Biochemist: The target is an alphaproteobacterial protein with an ATP-dependent DNA ligase family domain: MQPTLVDDPPAGGAWLHEIKYDGYRTQLAIAGGQVRAFTRNGHDWTNRYLGIVEAAAGIDCRSALIDGEVCVQDDLGVTDFGLLQSAMTKEPWRLVFFAFDLLHLNGVDMRRKPLEERRAHLRWILEGSSTKHILISDEYDGEGADFFKLSDQMGLEGIVSKRKGSTYTSGPTQTWLKTKCWHTDTFDVIGVDKGSDGIPYALLADEAGYRGAAFISLPASLRDVFWRYVEGRGVAKAPIIGTGRKKATWISPGLRATVRHLKGSDKLRHATVEAIEIDPADRG

The starting design is a 64-residue minibinder: MSEKQRSQFNQFLSILEENLGKDVDYEEIEKIYEKILKEKGRTLTQAEVLLLALKIKEEKEKEK

How does it sit?

Structural biologist: All structures and binding effects here are computed, not measured. The binder's third helix lays Ala47, Leu50, Leu51 and Leu54 across a largely hydrophobic target patch that includes Ile19, Tyr140, Phe147, Leu150 and Met154. Its first helix reaches the target's Asp75 and the helix bearing Gln153, while a binder loop touches the target's Phe98 and Leu135.

Biochemist: What happens to binding with p.Arg42Trp + p.Ala47Lys?

Structural biologist: It likely falls sharply. In the parent, our best design so far, loop residue Arg42 rests on the target's Leu135, and Ala47 on its Ile19. The candidate has no reliable docked position. Lysine may be too long and charged for that spot, but either substitution could be responsible.

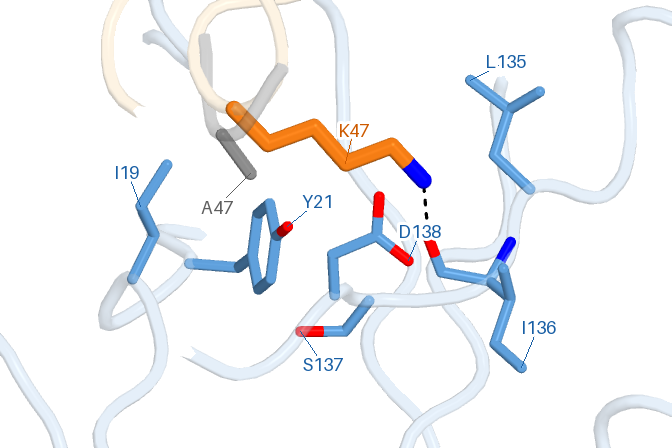
The p.Ala47Lys substitution near the target's Ile19, Tyr21 and Asp138, with the old side chain gray, the new one orange and target residues blue. In every panel, a dashed line is a polar contact in that particular model; a bond that most other predictions lack is treated as absent in the text.

Biochemist: Should p.Ile15Val bind worse than the parent?

Structural biologist: No, it is predicted to bind about the same. This first-helix residue keeps its contact with the target's Leu150 and trades Met154 for Gln153, so a smaller branched side chain seems adequate. The parent stays.

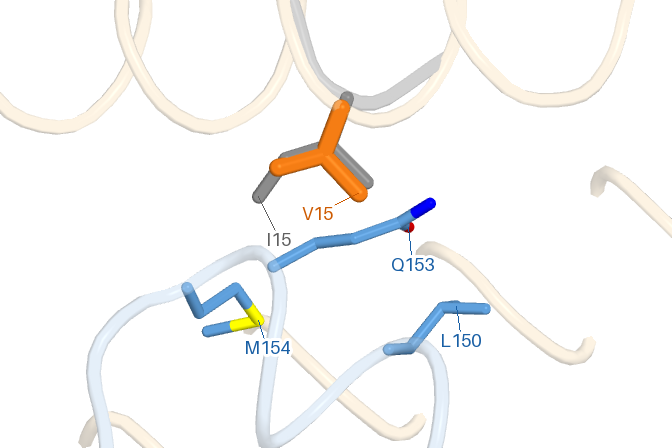
The p.Ile15Val substitution beside the target's Leu150, Gln153 and Met154.

Biochemist: Is p.Lys4Arg likely to make the binder stickier?

Structural biologist: No, binding is likely unchanged. Near the start of the first helix, either positive side chain forms a salt bridge with the target's Asp75. Lys4 remains.

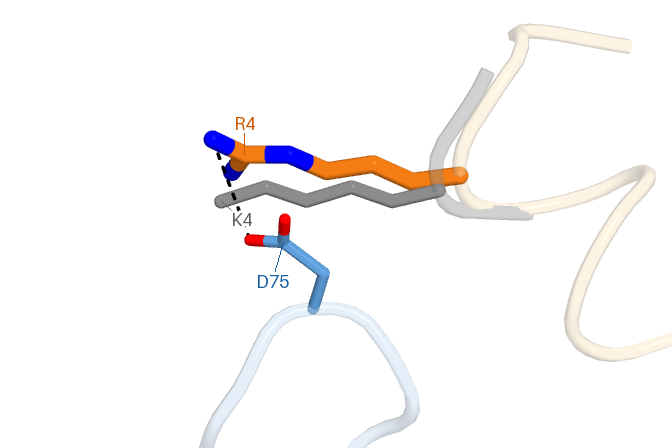
The p.Lys4Arg substitution beside the target's Asp75.

Biochemist: Compared with the parent, does p.Glu48Ser improve binding?

Structural biologist: No, predicted binding declines steeply, with no dependable placement on the target. Glu48, in the third helix, lies near the target's Asp138, so removing a like charge might seem helpful. The contacts don't explain the loss, though serine's weaker preference for helices could contribute.

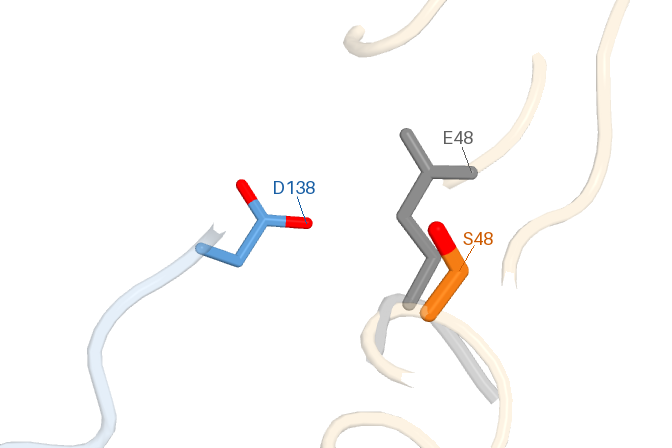
The p.Glu48Ser substitution near the target's Asp138.

Biochemist: Does p.Arg42Leu strengthen binding?

Structural biologist: No, it is expected to get much weaker. Arginine lies against the target's Leu135, whereas leucine finds no lasting contact. Arginine's reach or charge may matter in this loop, though that contact alone hardly explains so large a drop.

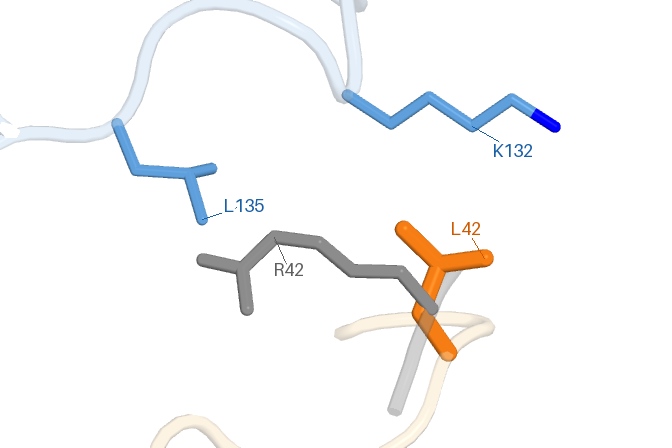
The p.Arg42Leu substitution near the target's Lys132 and Leu135.

Biochemist: What happens to binding with p.Gln46Ala?

Structural biologist: It likely goes up. At the start of the third helix, glutamine touches the target's Gly77, Val78, Met154 and Leu156. Alanine keeps Val78 and Leu156 and forms a backbone-to-backbone hydrogen bond with Gly77, while the binder's Gln8 gains contact with the target's Leu76. The smaller side chain probably lets the backbones settle together. This candidate becomes the parent.

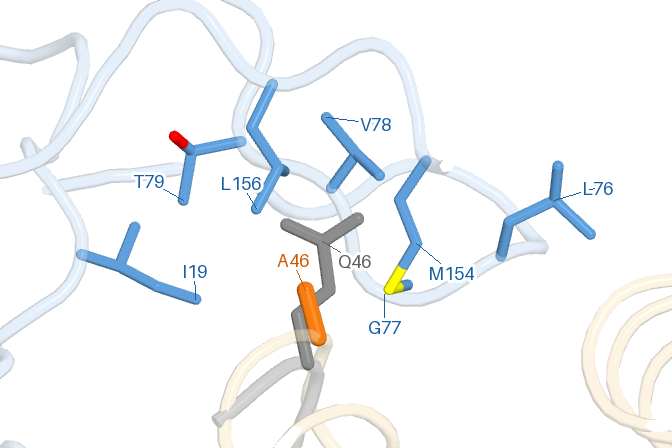
The p.Gln46Ala substitution among the target's Gly77, Val78, Met154 and Leu156.

Biochemist: Should p.Leu50His bind worse than this parent?

Structural biologist: Yes, the prediction is worse. Leucine nestles among the target's Phe147, Leu150, Ser151 and Met154. Histidine keeps those neighbors, reaches Ile19 and adds hydrogen bonds to Ser151 and the Phe147 backbone. Presumably these cannot repay the cost of burying a polar ring in an oily pocket, so Leu50 stays.

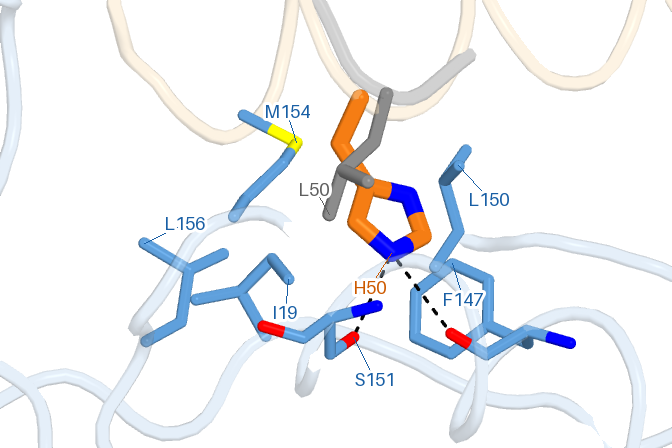
The p.Leu50His substitution among the target's Ile19, Phe147, Leu150, Ser151 and Met154.

Biochemist: Is p.Thr45His + p.Ala47Leu likely to make it stickier?

Structural biologist: No, likely less sticky. Loop residue 45 keeps the target's Phe98, adds Leu135 and hydrogen-bonds to Gln73. Residue 47 extends beyond the target's Ile19 to Ser137 and Asp138. Meanwhile, the binder's Arg42 and Glu18 lose the target's Leu135 and Gln153, respectively. The added bulk may shift the binder, but neither substitution can be blamed individually.

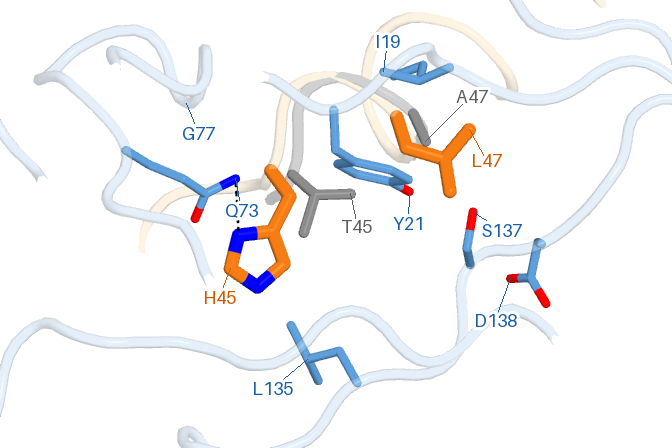
The p.Thr45His + p.Ala47Leu substitutions near the target's Ile19, Gln73, Leu135, Ser137 and Asp138.

Biochemist: Does p.Gln11His improve on the parent?

Structural biologist: No, computed binding is on a par. In this parent, Gln11 of the first helix leans on the target's Leu76, and histidine does likewise. Exchanging these polar side chains seems to offer nothing new.

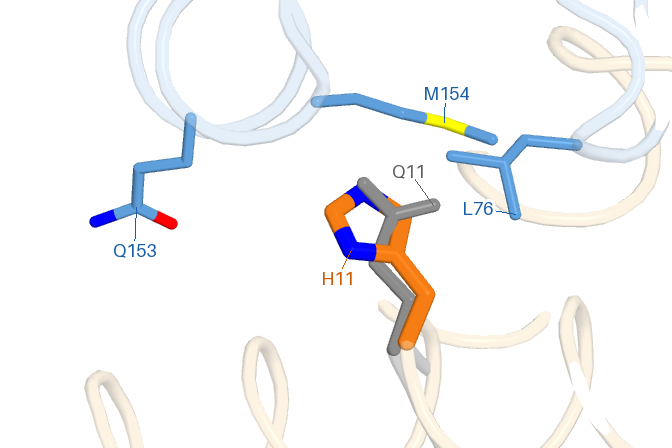
The p.Gln11His substitution near the target's Leu76, Gln153 and Met154.

Biochemist: Does p.Ile15Val + p.Glu39Lys strengthen binding?

Structural biologist: No, it should stay about the same. Val15 again trades the target's Met154 for Gln153, and residue 39, in the second helix, has no stable target contact with either charge. The binder's Gln11 gains a hydrogen bond to the target's Met154 backbone, while its Glu18 loses one to Gln153. The parent is unchanged.

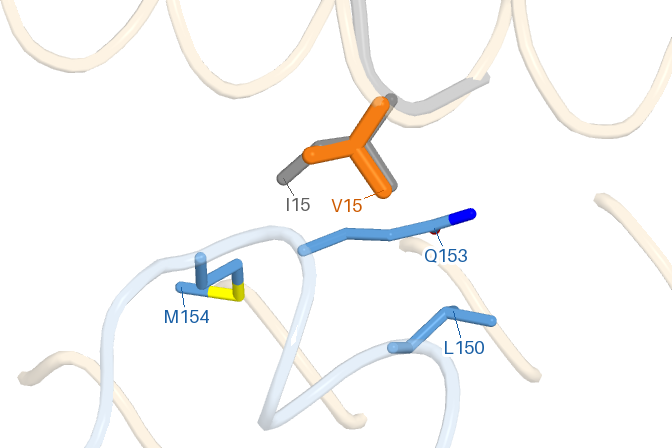
The p.Ile15Val substitution with the target's Leu150, Gln153 and Met154.

Biochemist: What happens with p.Gln11Leu + p.Ile15Val?

Structural biologist: Binding likely rises. Leu11 keeps the target's Leu76 and adds Met154, which residue 15 gives up for Gln153. The binder's Asn19 also meets the target's Leu150. Since Val15 looks neutral in earlier candidates, a hydrophobic side chain reaching Met154 from position 11 is a plausible cause, although Leu11 is not tested alone. Both substitutions pass into the new parent.

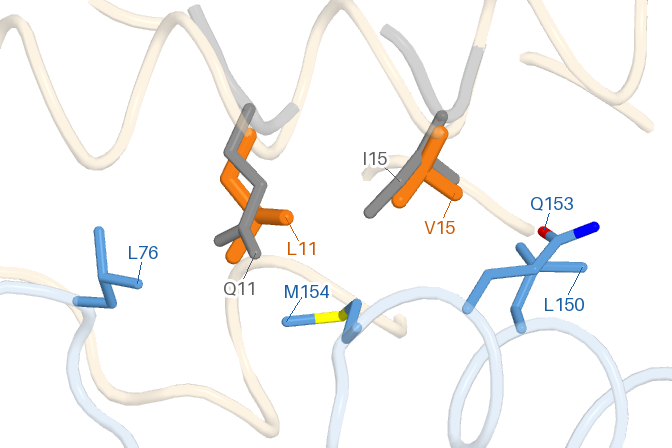
The p.Gln11Leu + p.Ile15Val substitutions beside the target's Leu76, Leu150, Gln153 and Met154.

Biochemist: Should p.Ala47Gly bind worse than that parent?

Structural biologist: No, about the same is expected. Alanine's methyl group sits against the target's Ile19, which glycine only grazes, so that contact apparently contributes little. Ala47 is retained.

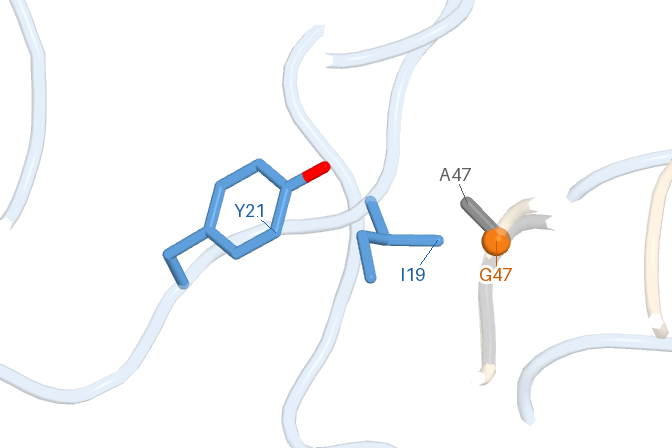
The p.Ala47Gly substitution near the target's Ile19 and Tyr21.

Biochemist: Is p.Lys38Glu + p.Val49Ala likely to make it stickier?

Structural biologist: No, likely no different. Residue 38, in the second helix, holds no persistent target contact before or after. In the third helix, Val49 presses on the target's Met154, while alanine just brushes it. The binder's Leu11 also loses the target's Leu76, without evident cost. The parent stands.

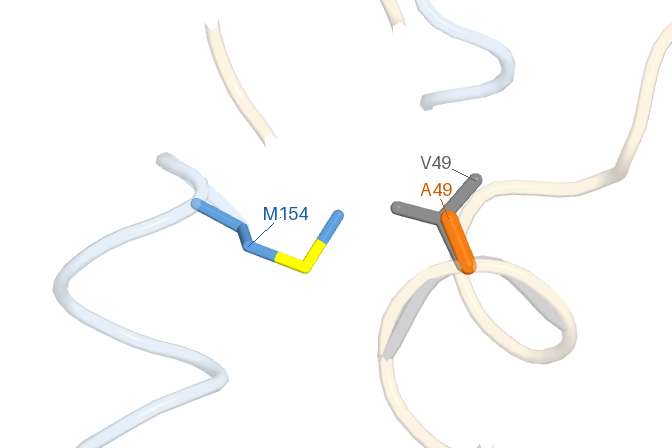
The p.Val49Ala substitution beside the target's Met154.

Biochemist: Does p.Glu17Lys + p.Val49Ala improve binding over the parent?

Structural biologist: No, the prediction is level. Residue 17, in the first helix, engages the target with neither charge, and Ala49 again scarcely reaches the target's Met154. This suggests that valine's extra bulk is dispensable. Neither substitution is kept.

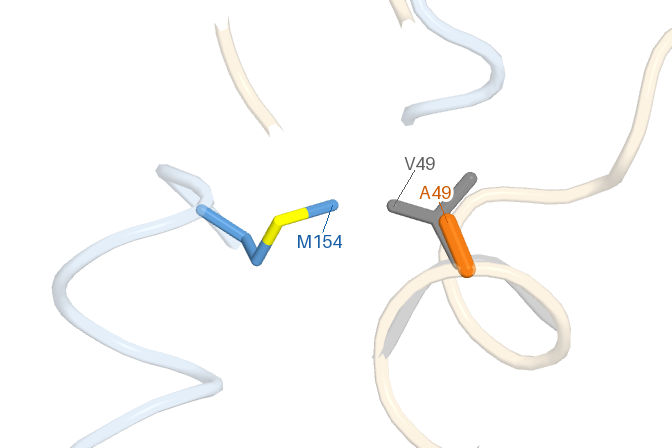
The p.Val49Ala substitution and the target's Met154.

Biochemist: Which design comes out best overall?

Structural biologist: The one carrying p.Gln11Leu + p.Ile15Val + p.Gln46Ala, which has a confidently modelled interface and is predicted to bind better than the start: MSEKQRSQFNLFLSVLEENLGKDVDYEEIEKIYEKILKEKGRTLTAAEVLLLALKIKEEKEKEK

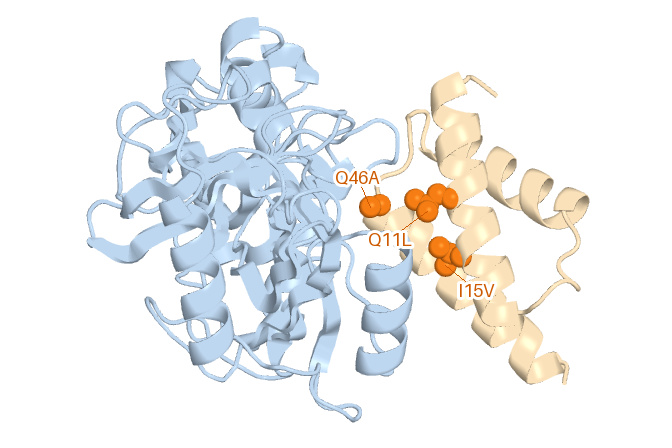
The whole final complex, with the target pale blue, the binder pale orange and side chains that differ from the start as orange spheres.

Biochemist: So what does this target want from a binder?

Structural biologist: The predictions favor a hydrophobic center, with binder leucines 50, 51 and 54 covering the target's Tyr140, Phe147, Leu150 and Met154, though only position 50 is probed. They favor alanine at binder position 46, where the backbone meets the target's Gly77, and leucine at 11, paired with valine at 15, against the target's Leu76, Leu150 and Met154. Around the edge, the binder's Asn19 hydrogen-bonds to the target's Lys149 and Gln153, and its Glu58 to Tyr140.

On the binder, position 4 accepts lysine or arginine, 47 alanine or glycine, and 49 valine or alanine. Charge reversals at 17, 38 and 39 appear to matter little. The predictions argue for keeping Arg42 and Glu48, despite the latter's like-charged neighbor, and against polar histidine at 50. Bulk at 45 and 47 is also suspect, though that evidence comes only from paired substitutions.